How a nanobody meets an acidic, aromatic patch on an L,D-transpeptidase domain

What should a binder place beside an aspartate that sits on a strand, with tyrosines nearby and a glycine and an asparagine just after it? That acid is the most distinctive feature of this site. It belongs to an L,D-transpeptidase catalytic domain-containing protein from Actinomycetota, a member of an enzyme family best known for cross-linking bacterial cell walls.

The target's sequence: MLALQQQLGATGYWCGEPDGGFGHLTQQAVWAVQKAHGLVRDGIAGPATQAAIETGYRPAPVAGGDHVEVHLGPQLLLVVRGGATTMVLNTSTGNEEPYEFRGEEYTAQTPTGDYVVGFMDSVGTAGDGWREGELGELYRPMFYDGNYAVHGSGSIPPWPASHGCARISTAAMDMFWSEGLLGMGGRVVVV

The binder is a nanobody, and its starting sequence is: QVQLQESGGGLVQAGGSLRLSCAASGSISSDGILTWYRQAPGKQREWVATMNGEGTINYASSVEGRFTLSRDNAKNTVYLQMNSLKPEDTAVYYCNLGQFFRSYWGQGTQVTVSS

Structure prediction before any mutation:
């Protein structure tokens, strides 16, 4: 298990600190590899998944320079530096289902586009990093298009499950804040 | 649904001032996030200033001390007062409103600062 976690990290599939235990962050990284290779998204590091990790393959970005990319088809979030993918995360975006809010109909879409972060909240409503939203809580969000954000969540399945935001693990979101991987004026490309 | 209309752009000499307005056709929520962006031809869109629902205002370092963001709730209007303008401030200025899981964009207003 420790060797798997070290190889995931070395190939750009972030899983936190290698600790030798299969936990939430390791599953997130396994899903990211499976998505990148078109494998069954079972979250299990079987032989096909281990062979995929050994290739070192990371999805190519669609834009040059430094930014974050959200790829809606595979449900992946890429960190791009110098036009190269340096990190790949499992993400969950809008599920495209209808929902009702305050008597109005919405579709849970994540609109494609080329955006810039204009608002961030590291503190949250009660000072614990969780911003209270009207359809749920957002962990330390970075908003790039009105109320659309990249944010931490306790639930990041390998398929679209949000109302439109891009979810990542709370630990990954903390890493984004601490390492400056995204911030005020930072570019977010959604494809 | 909310529609945004920017106004107040134009041609001004360096050192001059302009006041941009972003008028909303409907109510701006107390929790609404109001952001000004700008984009010069051939350049990436740039963040300028944000007012969040708590009334906290943040400015990009390139405009801090020169630009002032304010809000008139009775008129559903946000203002960007731009002083000490420089040629580098030349761009189309866009306002954005985020509220109730929607993002609203204005059509933009051109600001041109001549040397």
């Amino acid at each position: 298990m420790l060797a798997l976690q070290q190889q995931l990290g070395a190939t750009g599939y972030w899983c936190g600190e290698p600790d030798g235990g299969f936990g939430h962050l390791t599953q997130q990284a396994v899903w990211a590899v499976q998505k990148a290779h078109g494998l069954v998204r079972d979250g299990i590091a079987g032989p096909a998944t281990q062979a995929a990790i050994e290739t070192g393959y990371r999805p190519a970005p669609v834009a040059g320079g430094d930014h974050v990319e959200v790829h809606l088809g595979p449900q992946l979030l890429l960190v791009v530096r110098g036009g190269a993918t340096t990190m790949v995360l499992n993400t969950s975006t809008g599920n495209e289902e209808p929902y009702e809010f305050r008597g109005e109909e919405y579709t849970a879409q994540t609109p494609t586009g080329d955006y810039v972060v204009g608002f961030m909240d590291s503190v949250g409503t009660a000072g614990d990093g969780w911003r209270e939203g009207e359809l749920g809580e957002l962990y330390r969000p970075m908003f790039y298009d009105g109320n659309y954000a990249v944010h931490g969540s306790g639930s990041i399945p390998p398929w679209p499950a949000s109302h439109g935001c891009a979810r990542i693990s709370t630990a990954a979101m903390d890493m984004f804040w601490s390492e400056g991987l995204l911030g005020m004026g930072g570019r977010v490309v959604v494809v | 649904q909310v529609q945004l209309q920017e106004s107040g752009g134009g041609l001004v000499q360096a050192g001059g001032s302009l006041r941009l307005s972003c008028a909303a056709s409907g109510s701006i929520s107390s929790d609404g996030i109001l952001t000004w962006y700008r984009q010069a031809p051939g350049k990436q869109r740039e963040w300028v200033a944000t007012m969040n629902g708590e009334g906290t205002i943040n400015y990009a370092s390139s405009v801090e001390g020169r630009f002032t963001l304010s809000r008139d709730n009775a008129k559903n209007t946000v203002y960007l007062q731009m002083n000490s303008l420089k040629p580098e401030d030349t761009a189309v200025y866009y306002c954005n409103l985020g509220q109730f899981f929607r993002s609203y964009w204005g059509q933009g207003t051109q600001v041109t600062v001549s040397s």

Numbers simply count along each chain as shown, not by an antibody numbering scheme. Every structure and every verdict here is computed by a structure prediction model; no assay has measured any of this binding.

The aspartate is the target's Asp145. In the starting model, the binder's Ser103 and Trp105 both hydrogen-bond to it. Nearby, the binder's Asn96 reaches the backbone of the target's Gly146, while Ile33 and Asn52 lie against the target's Phe119. The parent is always the best design so far: a favored change joins it, and any other is dropped.

What happens if the binder's Gly98, in CDR3, becomes a glutamate, G98E? The design is strongly disfavored by the calculation, and the parent stays as it is. Gly98 makes only light contact with the target's Gly146 and Asn147. With Glu98, the model no longer settles on a reliable placement of the binder. A likely reason is size: glycine has no side chain, and the loop may have little room for a long one here.

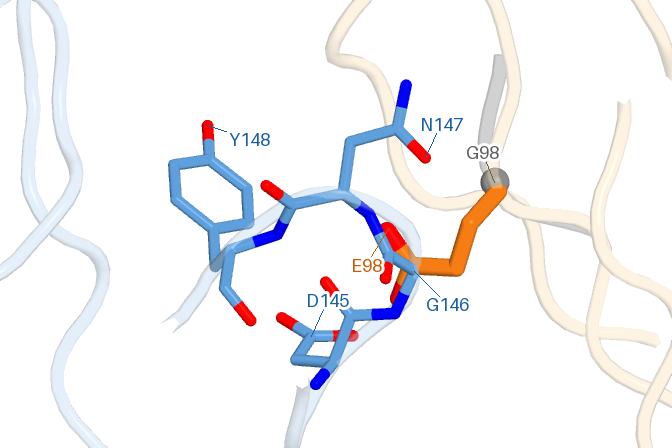
G98E, with the old side chain in gray, the new one in orange and the target's Asp145, Gly146, Asn147 and Tyr148 in blue, the variant laid onto the earlier design's pose. Dashes in these pictures mark polar contacts in a single prediction; a bond that most other predictions lack is treated as absent in the text.

Can an acid in CDR2 be shortened without cost? The change is E54D, and it is neither favored nor disfavored by the calculation, so it is not kept. Glu54 forms a salt bridge with the target's Arg131, whereas Asp54 has no lasting contact with the target. Aspartate keeps the charge but is shorter, so it probably falls short of the arginine. The even verdict suggests that this salt bridge adds little to the predicted binding.

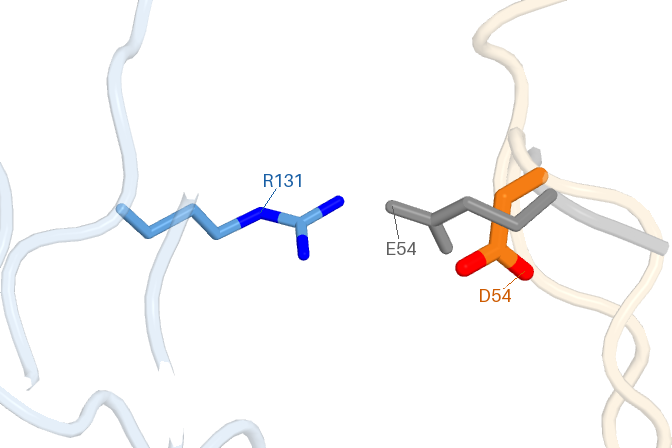
E54D, beside the target's Arg131.

Since Asp145 is negative, would a positive charge nearby help? N96R puts one in CDR3. This design is disfavored by the calculation, and Asn96 remains. Its side chain had been hydrogen-bonded to the backbone of the target's Gly146. Arg96 gives that up, forms a salt bridge with Asp145 and lies against Tyr115 and Asp145. Elsewhere, the binder's Ile33 leaves Phe119 for Gly146, Arg45 loses Val116, and the backbone of Phe100 loses its hydrogen bond to Tyr106, although Trp47 gains contact with Val116 and Gly185. The larger arginine may disturb its neighbors by more than its new salt bridge repays.

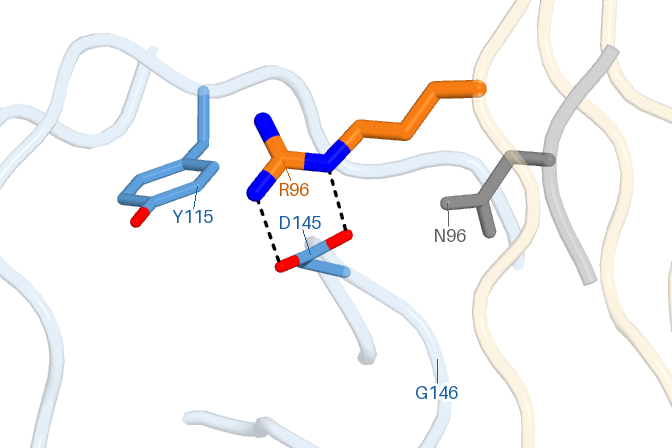
N96R, near the target's Tyr115, Asp145 and Gly146.

Consider next a CDR2 residue with no lasting contact, Asn58. What does a leucine do there, as N58L? The calculation favors this design, and Leu58 joins the parent. The new side chain lightly touches the target's Phe119 and Met184, while the binder's Arg102 loses a hydrogen bond to the backbone of Glu105. A nonpolar leucine plausibly suits these nonpolar neighbors better than asparagine does, though so light a contact explains the gain only in part.

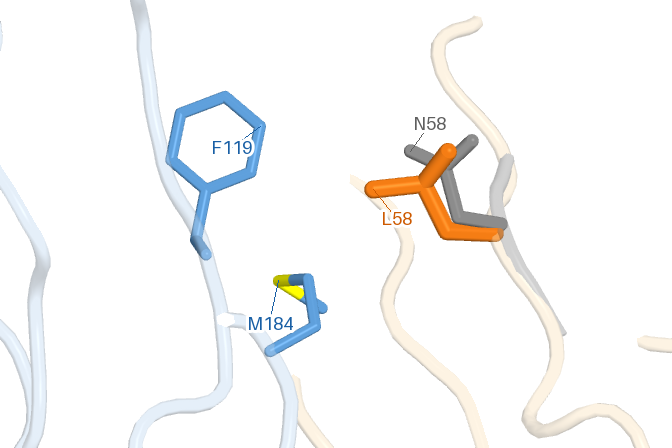
N58L, near the target's Phe119 and Met184.

Both chains have a Phe101 and an Arg102, so watch the owner of each. Does adding a hydroxyl to the binder's Phe100, in CDR3, change the picture? F100Y comes out level with the parent and is not carried forward. Phe100 only grazes the target's Arg102, Tyr106 and Asn147. Tyr100 rests against the target's Phe101 and Arg102, hydrogen-bonds to that Arg102, and makes a backbone hydrogen bond to Glu134. These extra contacts bring no predicted gain, and the model does not show why.

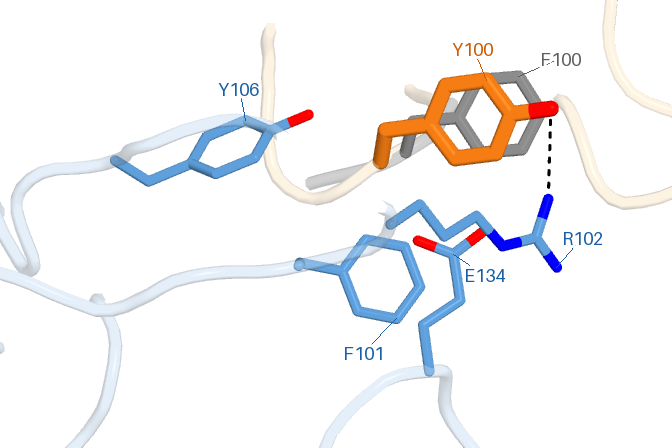
F100Y, near the target's Phe101, Arg102, Tyr106 and Glu134.

Must the neighboring CDR3 position, the binder's own Phe101, be aromatic? F101M tests it with methionine. This design is favored by the calculation, so Met101 is carried forward. Phe101 sits against the target's Phe101, Glu134 and Leu135; Met101 keeps Leu135 and takes up Tyr106 instead of the other two. Methionine is nonpolar and flexible, which may help it settle on this mixed surface, but the contacts alone do not account for the improvement.

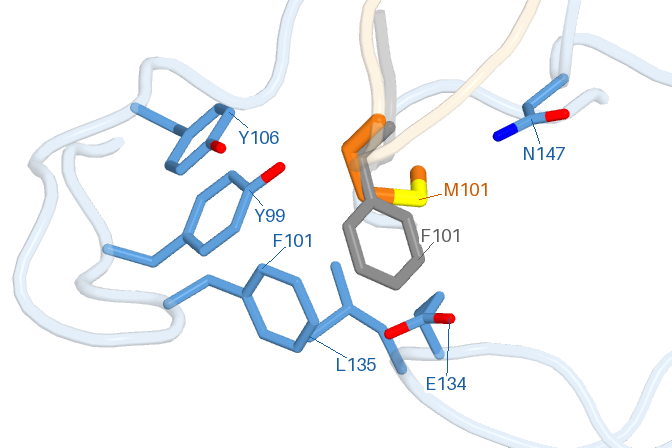
F101M, near the target's Tyr99, Phe101, Tyr106, Glu134, Leu135 and Asn147.

What about the binder's Arg102, also in CDR3, when it loses its charge through R102L? The calculation disfavors this design, and the arginine stays. Yet both side chains lie against the target's Tyr106. Elsewhere, Trp47 gains a hydrogen bond to the backbone of Gly118, and Ile33 loses its contact with Phe143. That loss may contribute, but the contacts leave most of the result unexplained.

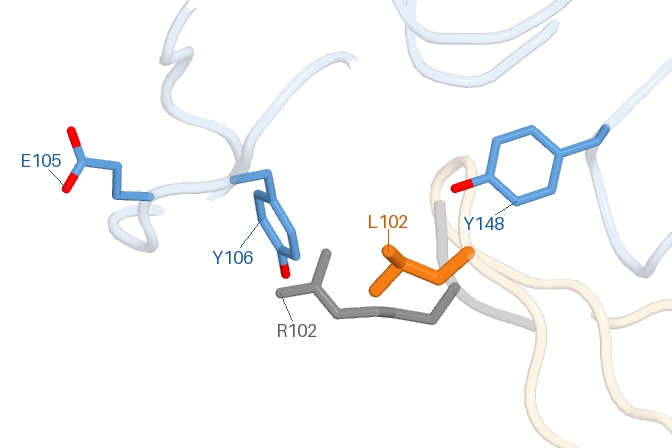
R102L, near the target's Glu105, Tyr106 and Tyr148.

How much rests on one nonpolar side chain in CDR1? I33G removes it. The result is strongly disfavored by the calculation, and Ile33 is retained. In the parent, Ile33 presses against Phe119 and Phe143, two aromatic residues on the target's strands. With Gly33 there is no longer a dependable predicted pose. Glycine offers no side chain to fill that space, which probably removes a nonpolar anchor.

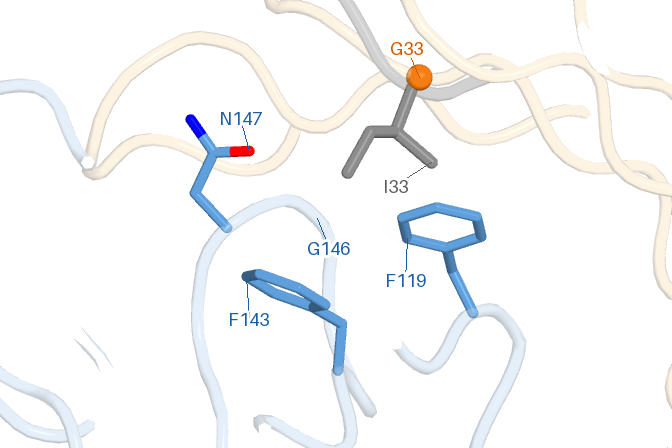
I33G, near the target's Phe119, Phe143, Gly146 and Asn147, the variant laid onto the earlier design's pose.

Return to Gly98. If glutamate's charge was the trouble, should lysine do better? G98K is again strongly disfavored by the calculation, and glycine stays. Once more, the light contact with Gly146 and Asn147 gives way to a model without a trustworthy pose. Because side chains of opposite charge fare alike, bulk is a more likely cause than the sign of the charge.

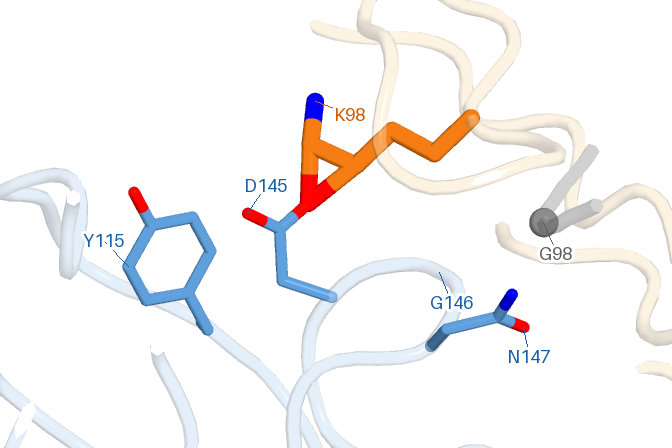
G98K, near the target's Tyr115, Asp145, Gly146 and Asn147.

Ser103, in CDR3, hydrogen-bonds to the target's Asp145 and lies against Asp145 and Tyr148. Could an acid, S103D, take its place? Strongly disfavored, says the calculation, and the parent keeps its serine. No confident placement survives the change. Asp103 would set a negative charge beside the negative Asp145, and repulsion between them is the likely reason.

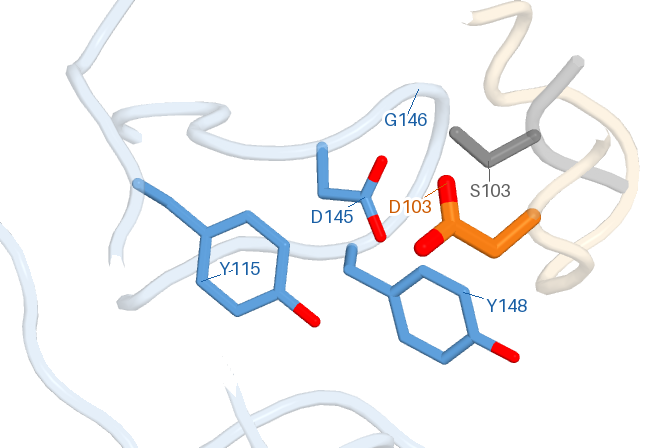
S103D, near the target's Tyr115, Asp145, Gly146 and Tyr148.

What does Phe119 prefer to meet in CDR2, a polar or a nonpolar side chain? N52V puts valine in place of asparagine. The design is favored by the calculation, and Val52 enters the parent. Asn52 has only slight contact with Phe119, while Val52 rests firmly against it. The binder's Met101 also gains contact with the target's Phe101 and Glu134. The likely reason is that nonpolar valine suits the aromatic ring better.

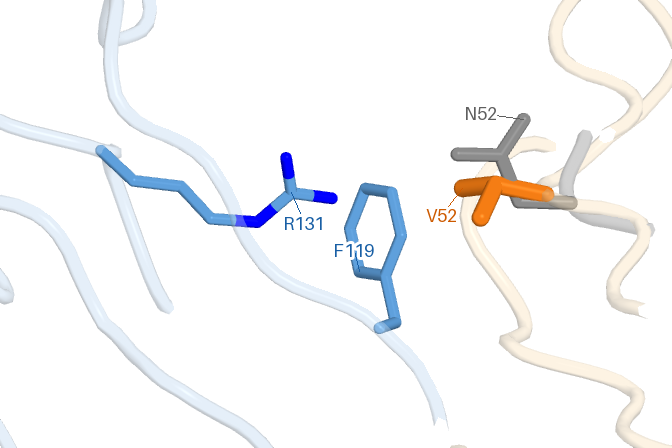
N52V, near the target's Phe119 and Arg131.

Asn96 and aspartate are close in size. Is N96D therefore a mild change? It is strongly disfavored by the calculation, so Asn96 stays. The hydrogen bond to the backbone of Gly146 is still modelled, but Asp96 now sits close to Asp145 with the same negative charge. Repulsion probably outweighs the bond that remains.

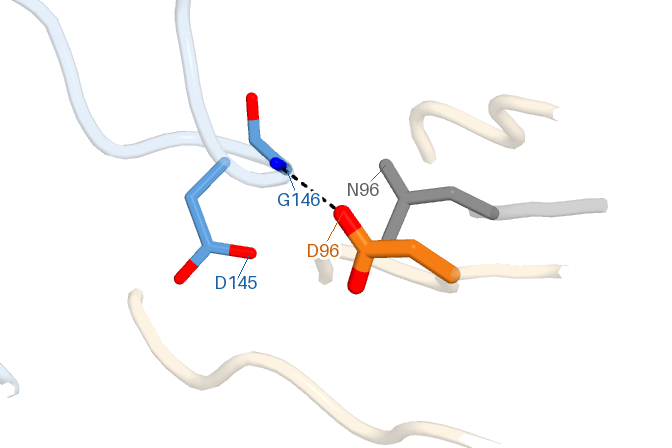
N96D, near the target's Asp145 and Gly146.

Does R102L fare the same now that the parent carries Val52? This time it is neither favored nor disfavored by the calculation, and it is not adopted. Leu102 still lies against Tyr106 and adds a backbone-to-backbone hydrogen bond with Asn147, while Ser103 gains one to the backbone of Gly146. Against that, the backbone of Phe100 loses its bond to Tyr106, and Met101 loses the target's Phe101 and Tyr106. Gains and losses may roughly cancel.

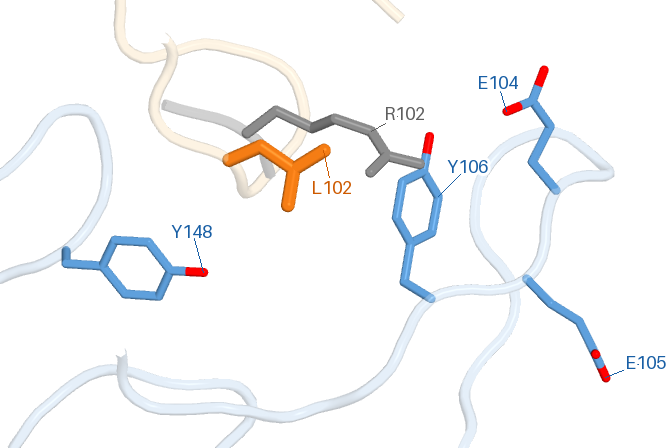
R102L on the newer parent, near the target's Glu104, Glu105, Tyr106 and Tyr148.

Gln99, in CDR3, meets the target through its backbone, which hydrogen-bonds to Asn147. Does its side chain matter, then? Q99R draws level with the parent, and glutamine stays. Arg99 keeps only a faint touch on Asn147. The binder's Arg102 regains a hydrogen bond to the backbone of Glu105, but Phe100 loses its backbone bond to Tyr106, and Met101 loses the target's Phe101 and Glu134. Again, the mixed changes may offset one another.

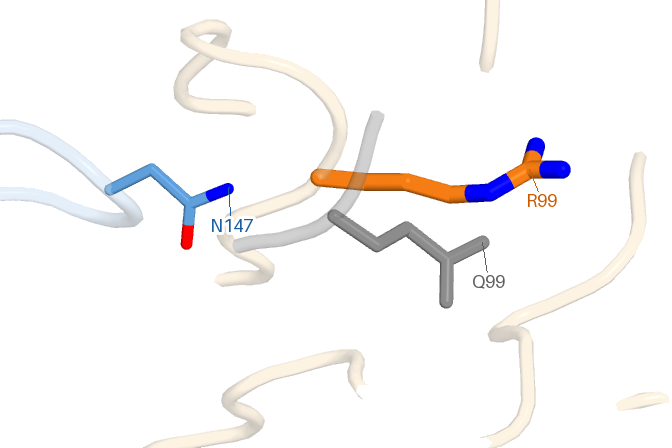
Q99R, near the target's Asn147.

Would a positive charge at position 100 clash with the target's Arg102? With F100R, the calculation sees no real difference, and Phe100 is kept. Phe100 sits against the target's Phe101 and Arg102, and its backbone bonds to Tyr106. Arg100 keeps the backbone bond but brings like charge near Arg102. The surviving backbone bond may be part of why the cost is not visible.

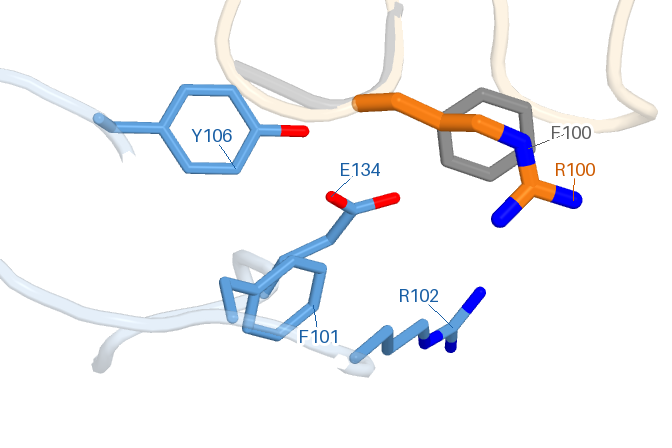
F100R, near the target's Phe101, Arg102, Tyr106 and Glu134.

And if the same residue stays nonpolar but loses its ring, as F100M? The verdict is level once more, and the parent is unchanged. Met100 keeps the contacts with Phe101 and Arg102 as well as the backbone bond to Tyr106. With the contacts preserved, an even result is unsurprising.

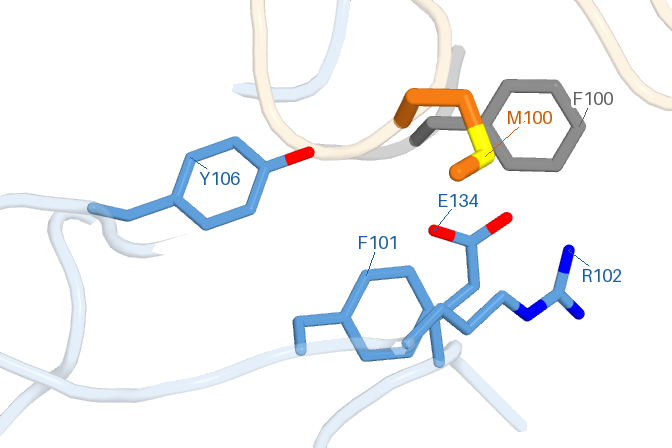
F100M, near the target's Phe101, Arg102, Tyr106 and Glu134.

The best design therefore carries N58L, F101M and N52V, and the calculation strongly favors it over the starting design. Its sequence: QVQLQESGGGLVQAGGSLRLSCAASGSISSDGILTWYRQAPGKQREWVATMVGEGTILYASSVEGRFTLSRDNAKNTVYLQMNSLKPEDTAVYYCNLGQFMRSYWGQGTQVTVSS

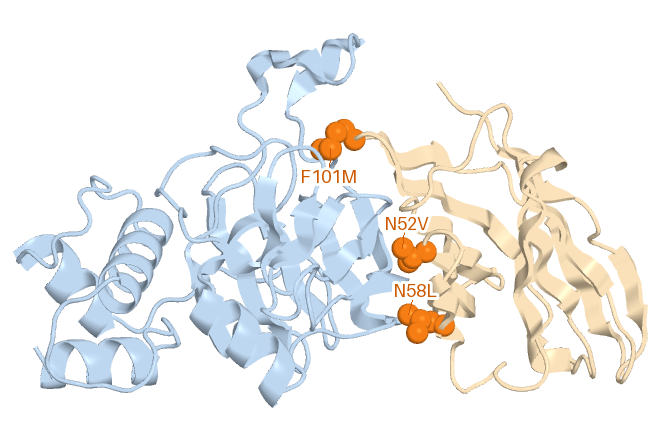
The whole final complex, with the target in pale blue, the binder in pale orange and the side chains that differ from the start as orange spheres.

What, then, does this target want from a binder? Around Phe119, the predictions favor nonpolar side chains: Ile33, Val52 and Leu58 all meet it in the final model, and removing the side chain at 33 is heavily penalized. Around Asp145, they favor small, uncharged polar groups, Ser103 and Asn96. Avoid acids at both positions; at 96, arginine is disfavored too, despite its salt bridge. Keep glycine at 98, where both long, charged side chains fail in the model; smaller ones are untested. At 101, methionine is preferred to phenylalanine, for reasons the contacts only hint at.

Other positions look more forgiving. Position 100 accepts tyrosine, arginine or methionine without clear gain or loss, and 99 accepts arginine. Leucine at 102 is disfavored on one parent and neutral on a later one, so that lesson stays open. The salt bridge from Glu54 to Arg131 seems dispensable, and it is absent from the final model's interface. Tyr37, Gln44, Trp47 and Trp105 also hold the target in the model, but no change tests them. Asp31, which sits near the like-charged Glu134, is untested as well.